Sequence changes in a minibinder against a Flavobacterium ABM domain-containing protein

The target is an ABM domain-containing protein from Flavobacterium.

Target sequence: MAIVIKFKHSNFTETKYLEAIKKLQDAGQGNPKGRSYHVCYGNNNEVDILDVWESMEDFEAFGEILIPILNSMEVKLGVPDIQNIFGIIKGY

Starting binder sequence: SSNLTSKELYEALVADLKKMTRFHHRMFRRLKRKIKEAKENGGPEAEIQHYKVALNAYISQYKSNRKDAIEAIRKVAAQ

In silico complex, binder last:
């Protein structure tokens, strides 16, 4: 079942986000298996993340790479809000 | 309205703590299983270390987040 995940990280700036993206890319995880959509939004001093994953298993496997990277930057994951997706309508 | 009563805020914080706890324990179980399976199947040491590093990172995140969540609940409950 496809899922949507919203994260409210703490201590997560746009600069740290871009650094995390670079570290993920260097680890071969710039486009991780099963993440079909990724949005970073908010303001540059405190960003939020919205992800679409094809399965919980794919998200969990990605977490193996992500969480050590977030720890290295003192970014806290917070409480993930995980919900089932009943449909997706893509824009142009 | 966007304003919560103290009771509603307390209940939301407790619910968030429960969700976070379930998520982290799911990840602990997954990673412990992966370590066990890798050892039993003779997997490379690098694979075992990968799972151990991830498990330790999740434990660190959980401990920090749980401490903050409990403190927030205590402050609201002290009103």
């Amino acid at each position: 079942m496809a899922i949507v995940i919203k994260f409210k990280h703490s201590n997560f700036t746009e600069t740290k986000y871009l650094e995390a993206i670079k570290k993920l890319q260097d680890a071969g995880q710039g486009n991780p298996k099963g993440r079909s959509y990724h949005v970073c939004y908010g303001n540059n001093n405190e960003v939020d993340i919205l992800d679409v994953w094809e399965s919980m298993e794919d998200f969990e496997a990605f977490g193996e790479i992500l969480i050590p990277i977030l720890n290295s930057m003192e970014v806290k994951l917070g409480v993930p809000d995980i919900q089932n997706i009943f449909g997706i309508i893509k824009g142009y | 309205s966007s304003n919560l009563t103290s009771k509603e805020l307390y209940e939301a914080l407790v619910a968030d703590l429960k969700k976070m706890t379930r998520f982290h324990h799911r990840m602990f179980r997954r990673l412990k299983r992966k370590i066990k399976e890798a050892k039993e199947n003779g997997g490379p040491e690098a694979e075992i270390q990968h799972y151990k590093v991830a498990l330790n990172a999740y434990i660190s995140q959980y401990k920090s987040n749980r401490k903050d969540a409990i403190e927030a609940i205590r402050k609201v409950a002290a009103q």

All structures, and all judgements of whether a change strengthens, weakens or preserves binding, are computed rather than measured.

1. The F23I change, in helix 1 of the binder, lowers predicted affinity. F23 lies against a hydrophobic patch formed by target M56, F59, L77 and P80, of which isoleucine reaches only P80. Binder R26 also loses contact with target M56. The shorter, branched side chain probably cannot span the surface that the ring covers.

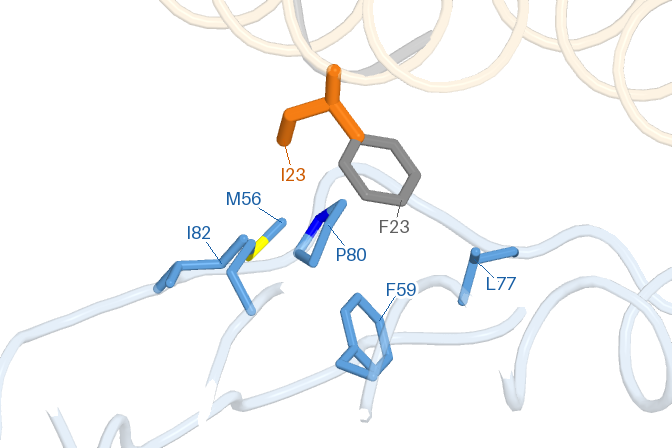
F23I beside target M56, F59, L77 and P80, with the old side chain in gray, the new one in orange and target residues in blue. Here and below, any dashes link polar atoms that lie close in one sampled model; only those that persist from model to model count as bonds in the text.

2. With Y58W, in helix 2, predicted binding is improved. Tyrosine contacts target G63 and I67, whereas tryptophan keeps I67 and exchanges G63 for L77. The larger ring seems to gain by bridging aliphatic side chains, which offer more nonpolar surface than a glycine does. This mutant becomes the parent sequence, on which changes are made until another betters it.

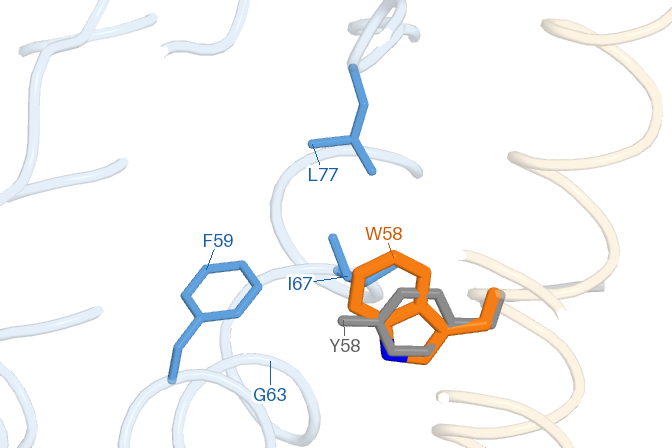
Y58W with target F59, G63, I67 and L77.

3. The helix 2 mutant A57L is predicted to bind worse than the parent sequence. Alanine sits against target I67 and P68 and forms a backbone hydrogen bond to N71. Leucine touches the same residues without that bond, and the links from binder R30 to target E60 and binder H50 to target E64 are disrupted. The added bulk may shift the helices on the target.

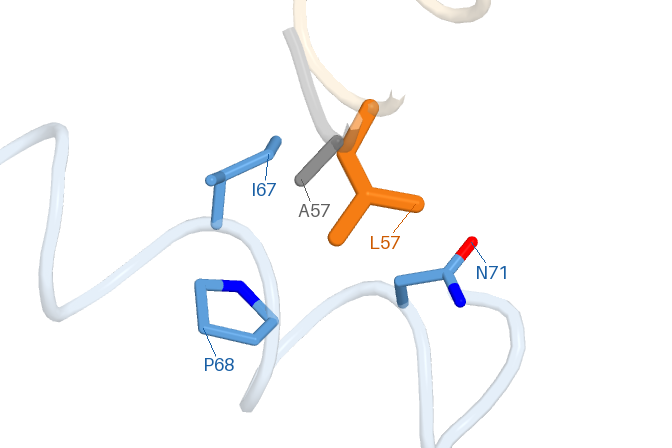
A57L with target I67, P68 and N71.

4. Predicted affinity is lower for H50V, in helix 2. Histidine hydrogen-bonds to target E64 and rests against both E64 and I65. Valine, short and nonpolar, keeps no consistent contact, and binder Y51 leaves E64 as well. Binder W58 gains a hydrogen bond to the backbone of target G63, which apparently does not compensate.

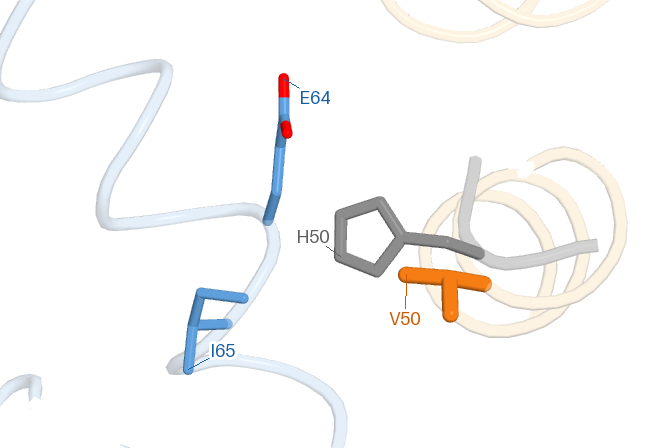
H50V with target E64 and I65.

5. R30A, in helix 1, leaves predicted binding essentially unchanged. Arginine forms salt bridges with target E60 and E64, while alanine only grazes E60. Binder K34, a turn further along, now pairs with E64 and may make up for the missing charge. The parent sequence keeps R30.

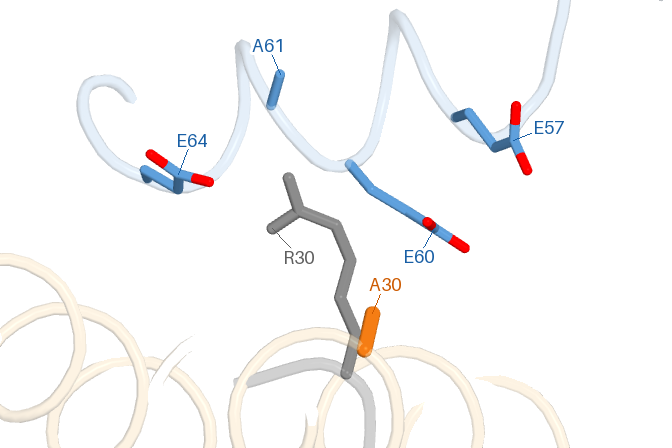
R30A near target E57, E60, A61 and E64.

6. For A57V, predicted affinity is much lower. Valine touches target I67 and N71 but loses both the contact with P68 and the backbone hydrogen bond to N71. As with leucine, binder R30 gives up its salt bridge to target E60, and binder H50 its hydrogen bond to target E64. Helix 2 seems to approach too closely here for a branched side chain.

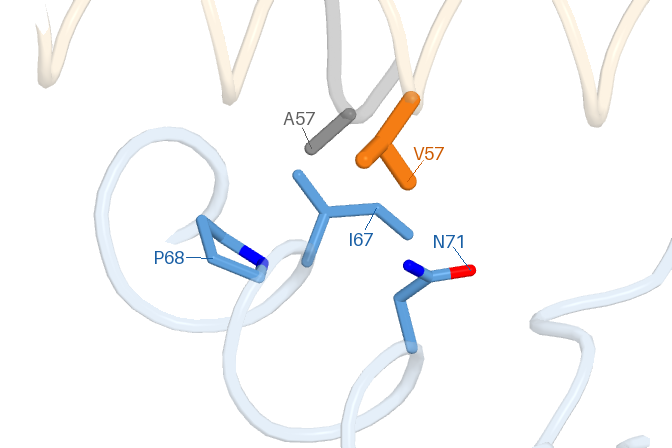
A57V beside target I67, P68 and N71.

7. The D16Y mutant, altered in helix 1, is predicted to bind better. Aspartate hardly reaches target V79, whereas tyrosine lies against it. An aromatic ring is plausibly a better neighbour for this hydrophobic loop residue than a carboxylate, even though binder F23 loses contact with target M56 and I82. Y16 joins W58 in the parent sequence.

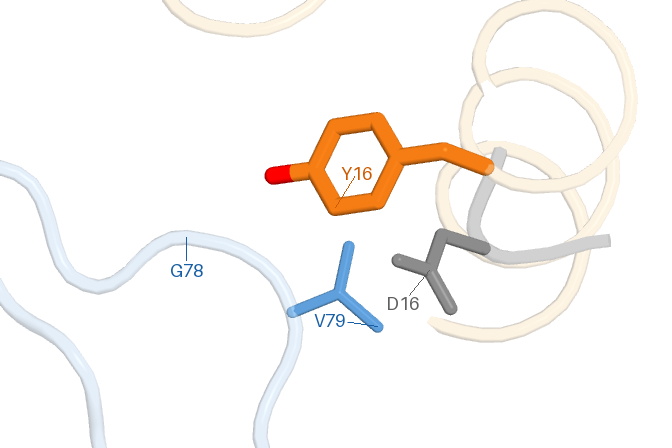
D16Y with target G78 and V79.

8. R30F greatly reduces predicted binding. The arginine paired with target E60 and E64, but the mutant cannot be placed reliably on the target, so there are no new contacts to interpret. Since alanine is tolerated, loss of charge alone is an unlikely cause. A bulky nonpolar ring may be poorly accommodated beside these glutamates.

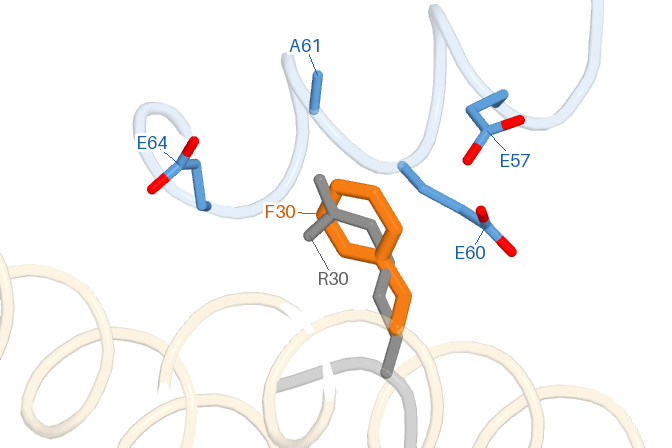
R30F and target E57, E60, A61 and E64.

9. With F23W, predicted affinity is lower. In the current parent sequence, F23 contacts target L77, V79 and P80. Tryptophan keeps P80 and reaches M56, F59 and I82, but leaves L77 and V79. Its wider reach brings no benefit, which suggests that fit against the loop around L77, also lost with isoleucine, matters more than size.

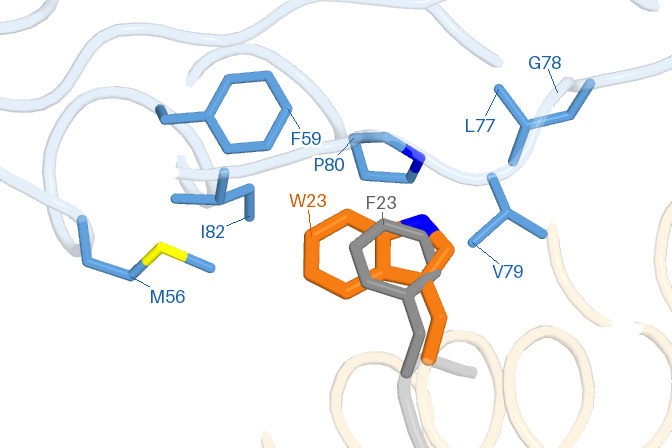
F23W among target M56, F59, L77, V79, P80 and I82.

10. A57L, now made in the parent sequence containing Y16, is predicted to bind far worse. Leucine again touches target I67, P68 and N71 at the expense of the backbone hydrogen bond. In helix 1, binder K19 parts from target V79 and binder F23 from target L77, so the presumed crowding appears to be felt across the interface.

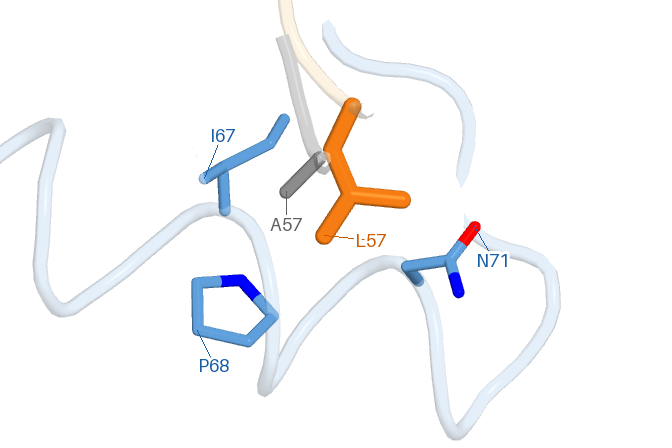
A57L next to target I67, P68 and N71.

11. Predicted binding is sharply reduced by Y51H, in helix 2. Tyrosine rests against target E64, whereas histidine hydrogen-bonds to it, and binder L31 comes into contact with the same glutamate. These contacts do not explain so large a loss, but they show that a new hydrogen bond need not improve a design.

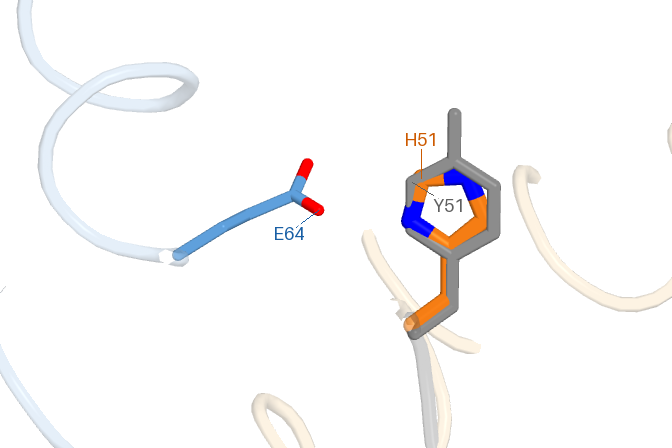
Y51H with target E64.

12. M20G, in helix 1, gives higher predicted affinity. Methionine lies against target V79, which glycine scarcely meets, but the neighbouring binder residues gain: Y16 hydrogen-bonds to the V79 backbone, K19 forms a salt bridge with target D81, and F23 reaches target I82. Although glycine usually destabilises a helix, removing the side chain may let helix 1 settle closer to the target. G20 is carried forward with Y16 and W58.

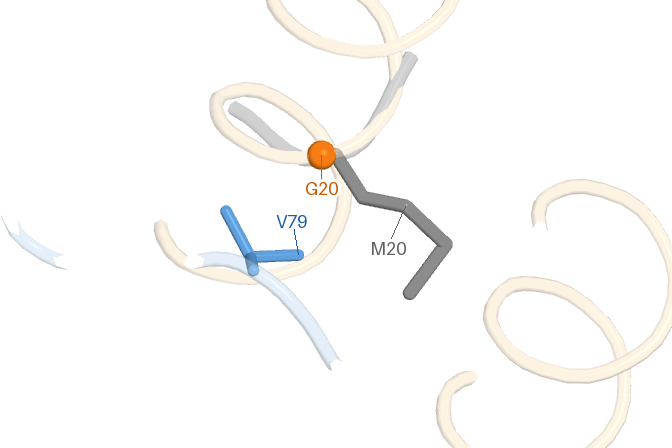
M20G with target V79.

13. The F23V mutant has much lower predicted affinity. Phenylalanine here contacts target F59, L77, P80 and I82, and valine retains only P80. The salt bridge from binder R30 to target E60 also disappears. Like isoleucine, valine probably leaves the hydrophobic patch underfilled, and like both earlier replacements it misses L77.

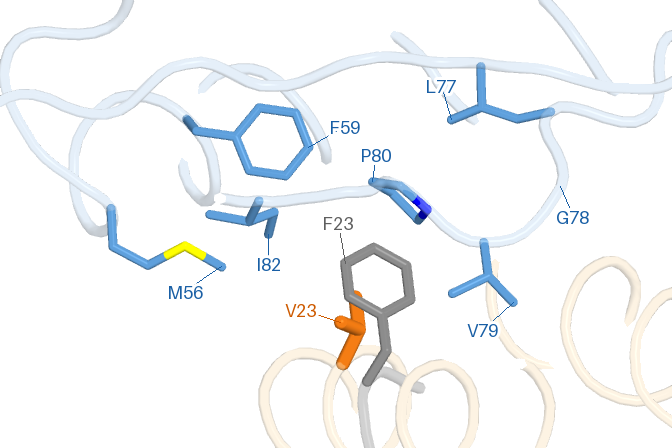
F23V among target F59, L77, P80 and I82.

14. A54H, in helix 2, is predicted to bind far worse. Alanine sits against target E64. Histidine keeps that contact, bonds to the E64 backbone and reaches target I65, but binder H50 loses its hold on E64 and binder V53 leaves target P68. The ring likely makes room for itself by displacing its neighbours.

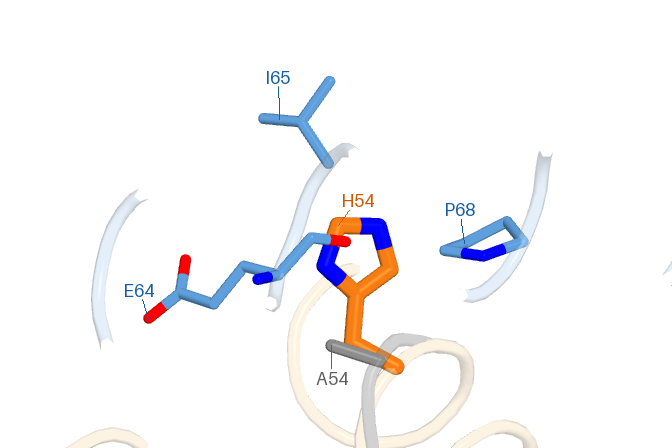
A54H with target E64, I65 and P68.

15. Predicted affinity is about the same after R26K, in helix 1. Lysine preserves the salt bridge with target E60 and drops the contact that arginine makes with target M56. Either positive side chain seems adequate, and the M56 contact appears dispensable. R26 stays in the parent sequence.

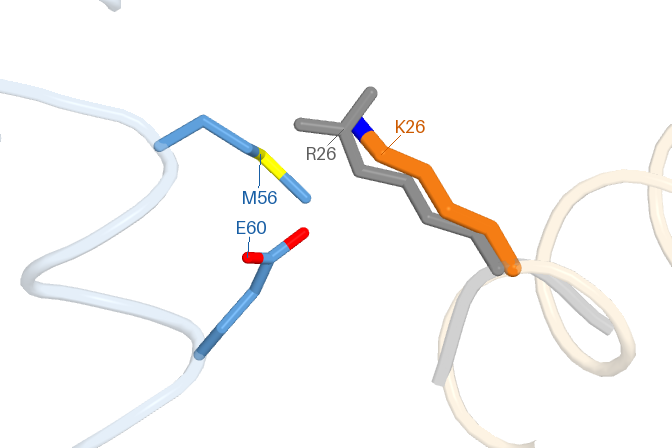
R26K with target M56 and E60.

16. With Q61F, in helix 2, predicted binding is greatly reduced. Glutamine hydrogen-bonds to target N71 and to the backbone of V75 and L77. Phenylalanine instead leans on target L77 and G78, while binder F23 loses L77 and I82. The ring cannot replace the amide's hydrogen bonds and probably leaves polar groups on the loop without partners.

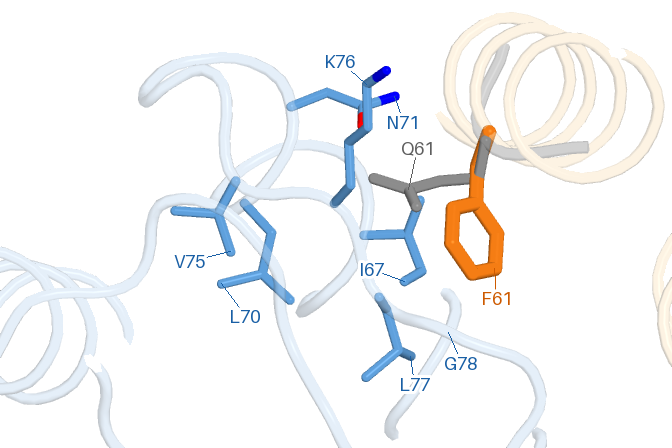
Q61F beside target N71, V75, L77 and G78.

17. The N65A change, in helix 2, lowers predicted affinity. Asparagine only brushes target G78 and V79, and alanine only V79. Elsewhere the mutant gains contacts, including binder M27 with target F59 and binder Q61 with target L77. The modelled contacts offer no clear reason for the loss.

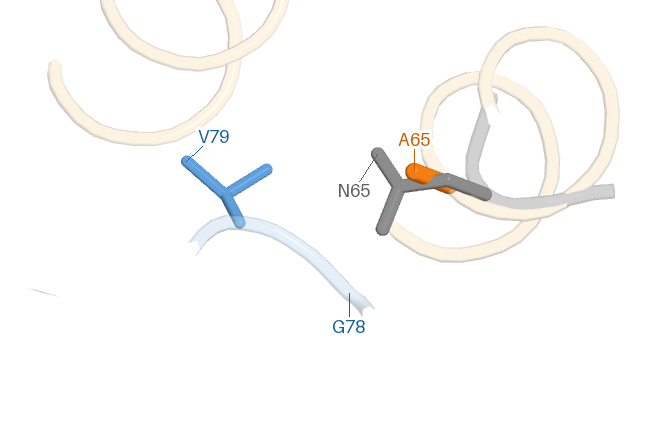
N65A with target G78 and V79.

18. Predicted affinity is far lower for H50F. Histidine touches and hydrogen-bonds to target E64, whereas the mutant yields no trustworthy arrangement of the complex. Phenylalanine, like valine, has no side-chain hydrogen-bond donor, so a need for a polar partner to E64 is a reasonable, though tentative, inference.

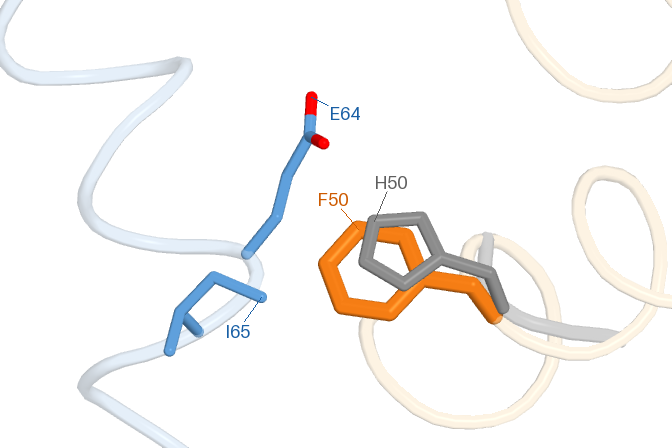
H50F, laid onto the pose of the parent sequence, with target E64 and I65.

19. A57L, made in the parent sequence that also carries G20, strongly reduces predicted binding. Leucine contacts target I67, P68 and N71, once more without the backbone hydrogen bond that alanine allows. Binder V53 leaves target P68, binder F23 leaves target L77, and binder R30 loses its salt bridge to target E60. The changes in helix 1 apparently create no extra room here.

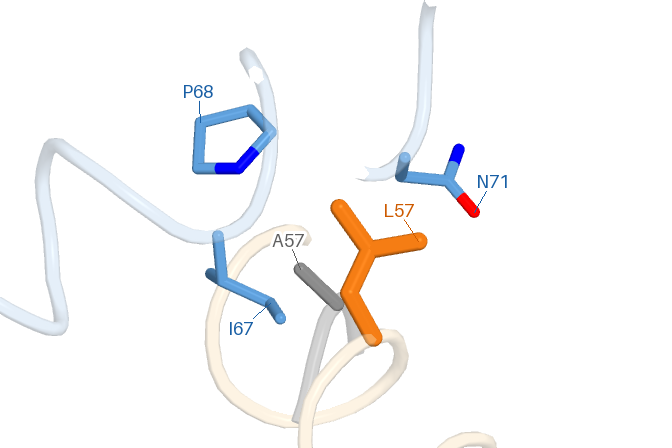
A57L alongside target I67, P68 and N71.

The best design overall combines Y58W, D16Y and M20G. Its predicted affinity is much higher than that of the starting binder, and its interface is modelled with confidence.

Final binder sequence: SSNLTSKELYEALVAYLKKGTRFHHRMFRRLKRKIKEAKENGGPEAEIQHYKVALNAWISQYKSNRKDAIEAIRKVAAQ

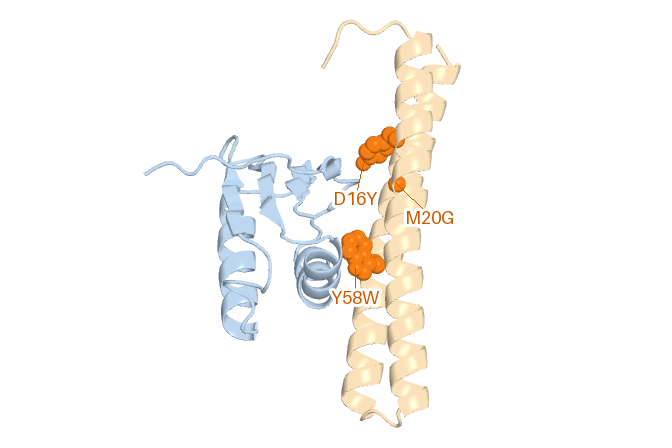
The whole final complex, with the target in pale blue, the binder in pale orange and the side chains that differ from the start as orange spheres.

The predictions favor a binder that covers the target's hydrophobic surface with well-fitted aromatic rings. Binder F23 lies on target F59, L77, P80 and I82, and is preferred to both smaller aliphatic residues and tryptophan. Binder W58 spans target I67 and L77, and binder Y16 covers target V79. Small residues are favored where the proteins appear to approach closely: glycine at binder position 20 and alanine at 54 and 57.

Around this core, the predictions favor specific polar partners: binder Q61 for target N71 and the adjoining loop backbone, and binder H50, with Y51 beside it, for target E64. Binder N65 is preferred to alanine for reasons that remain unclear. Positive side chains at binder positions 26 and 30 complement target E60 and E64, although lysine serves at 26 and alanine is tolerated at 30. The salt bridges from binder K19 to target D81 and binder D68 to target K76 are present in the model but untested by direct changes. The choices to avoid are added bulk at binder positions 54 and 57, nonpolar replacements for H50, histidine at 51, and phenylalanine at 30 or 61.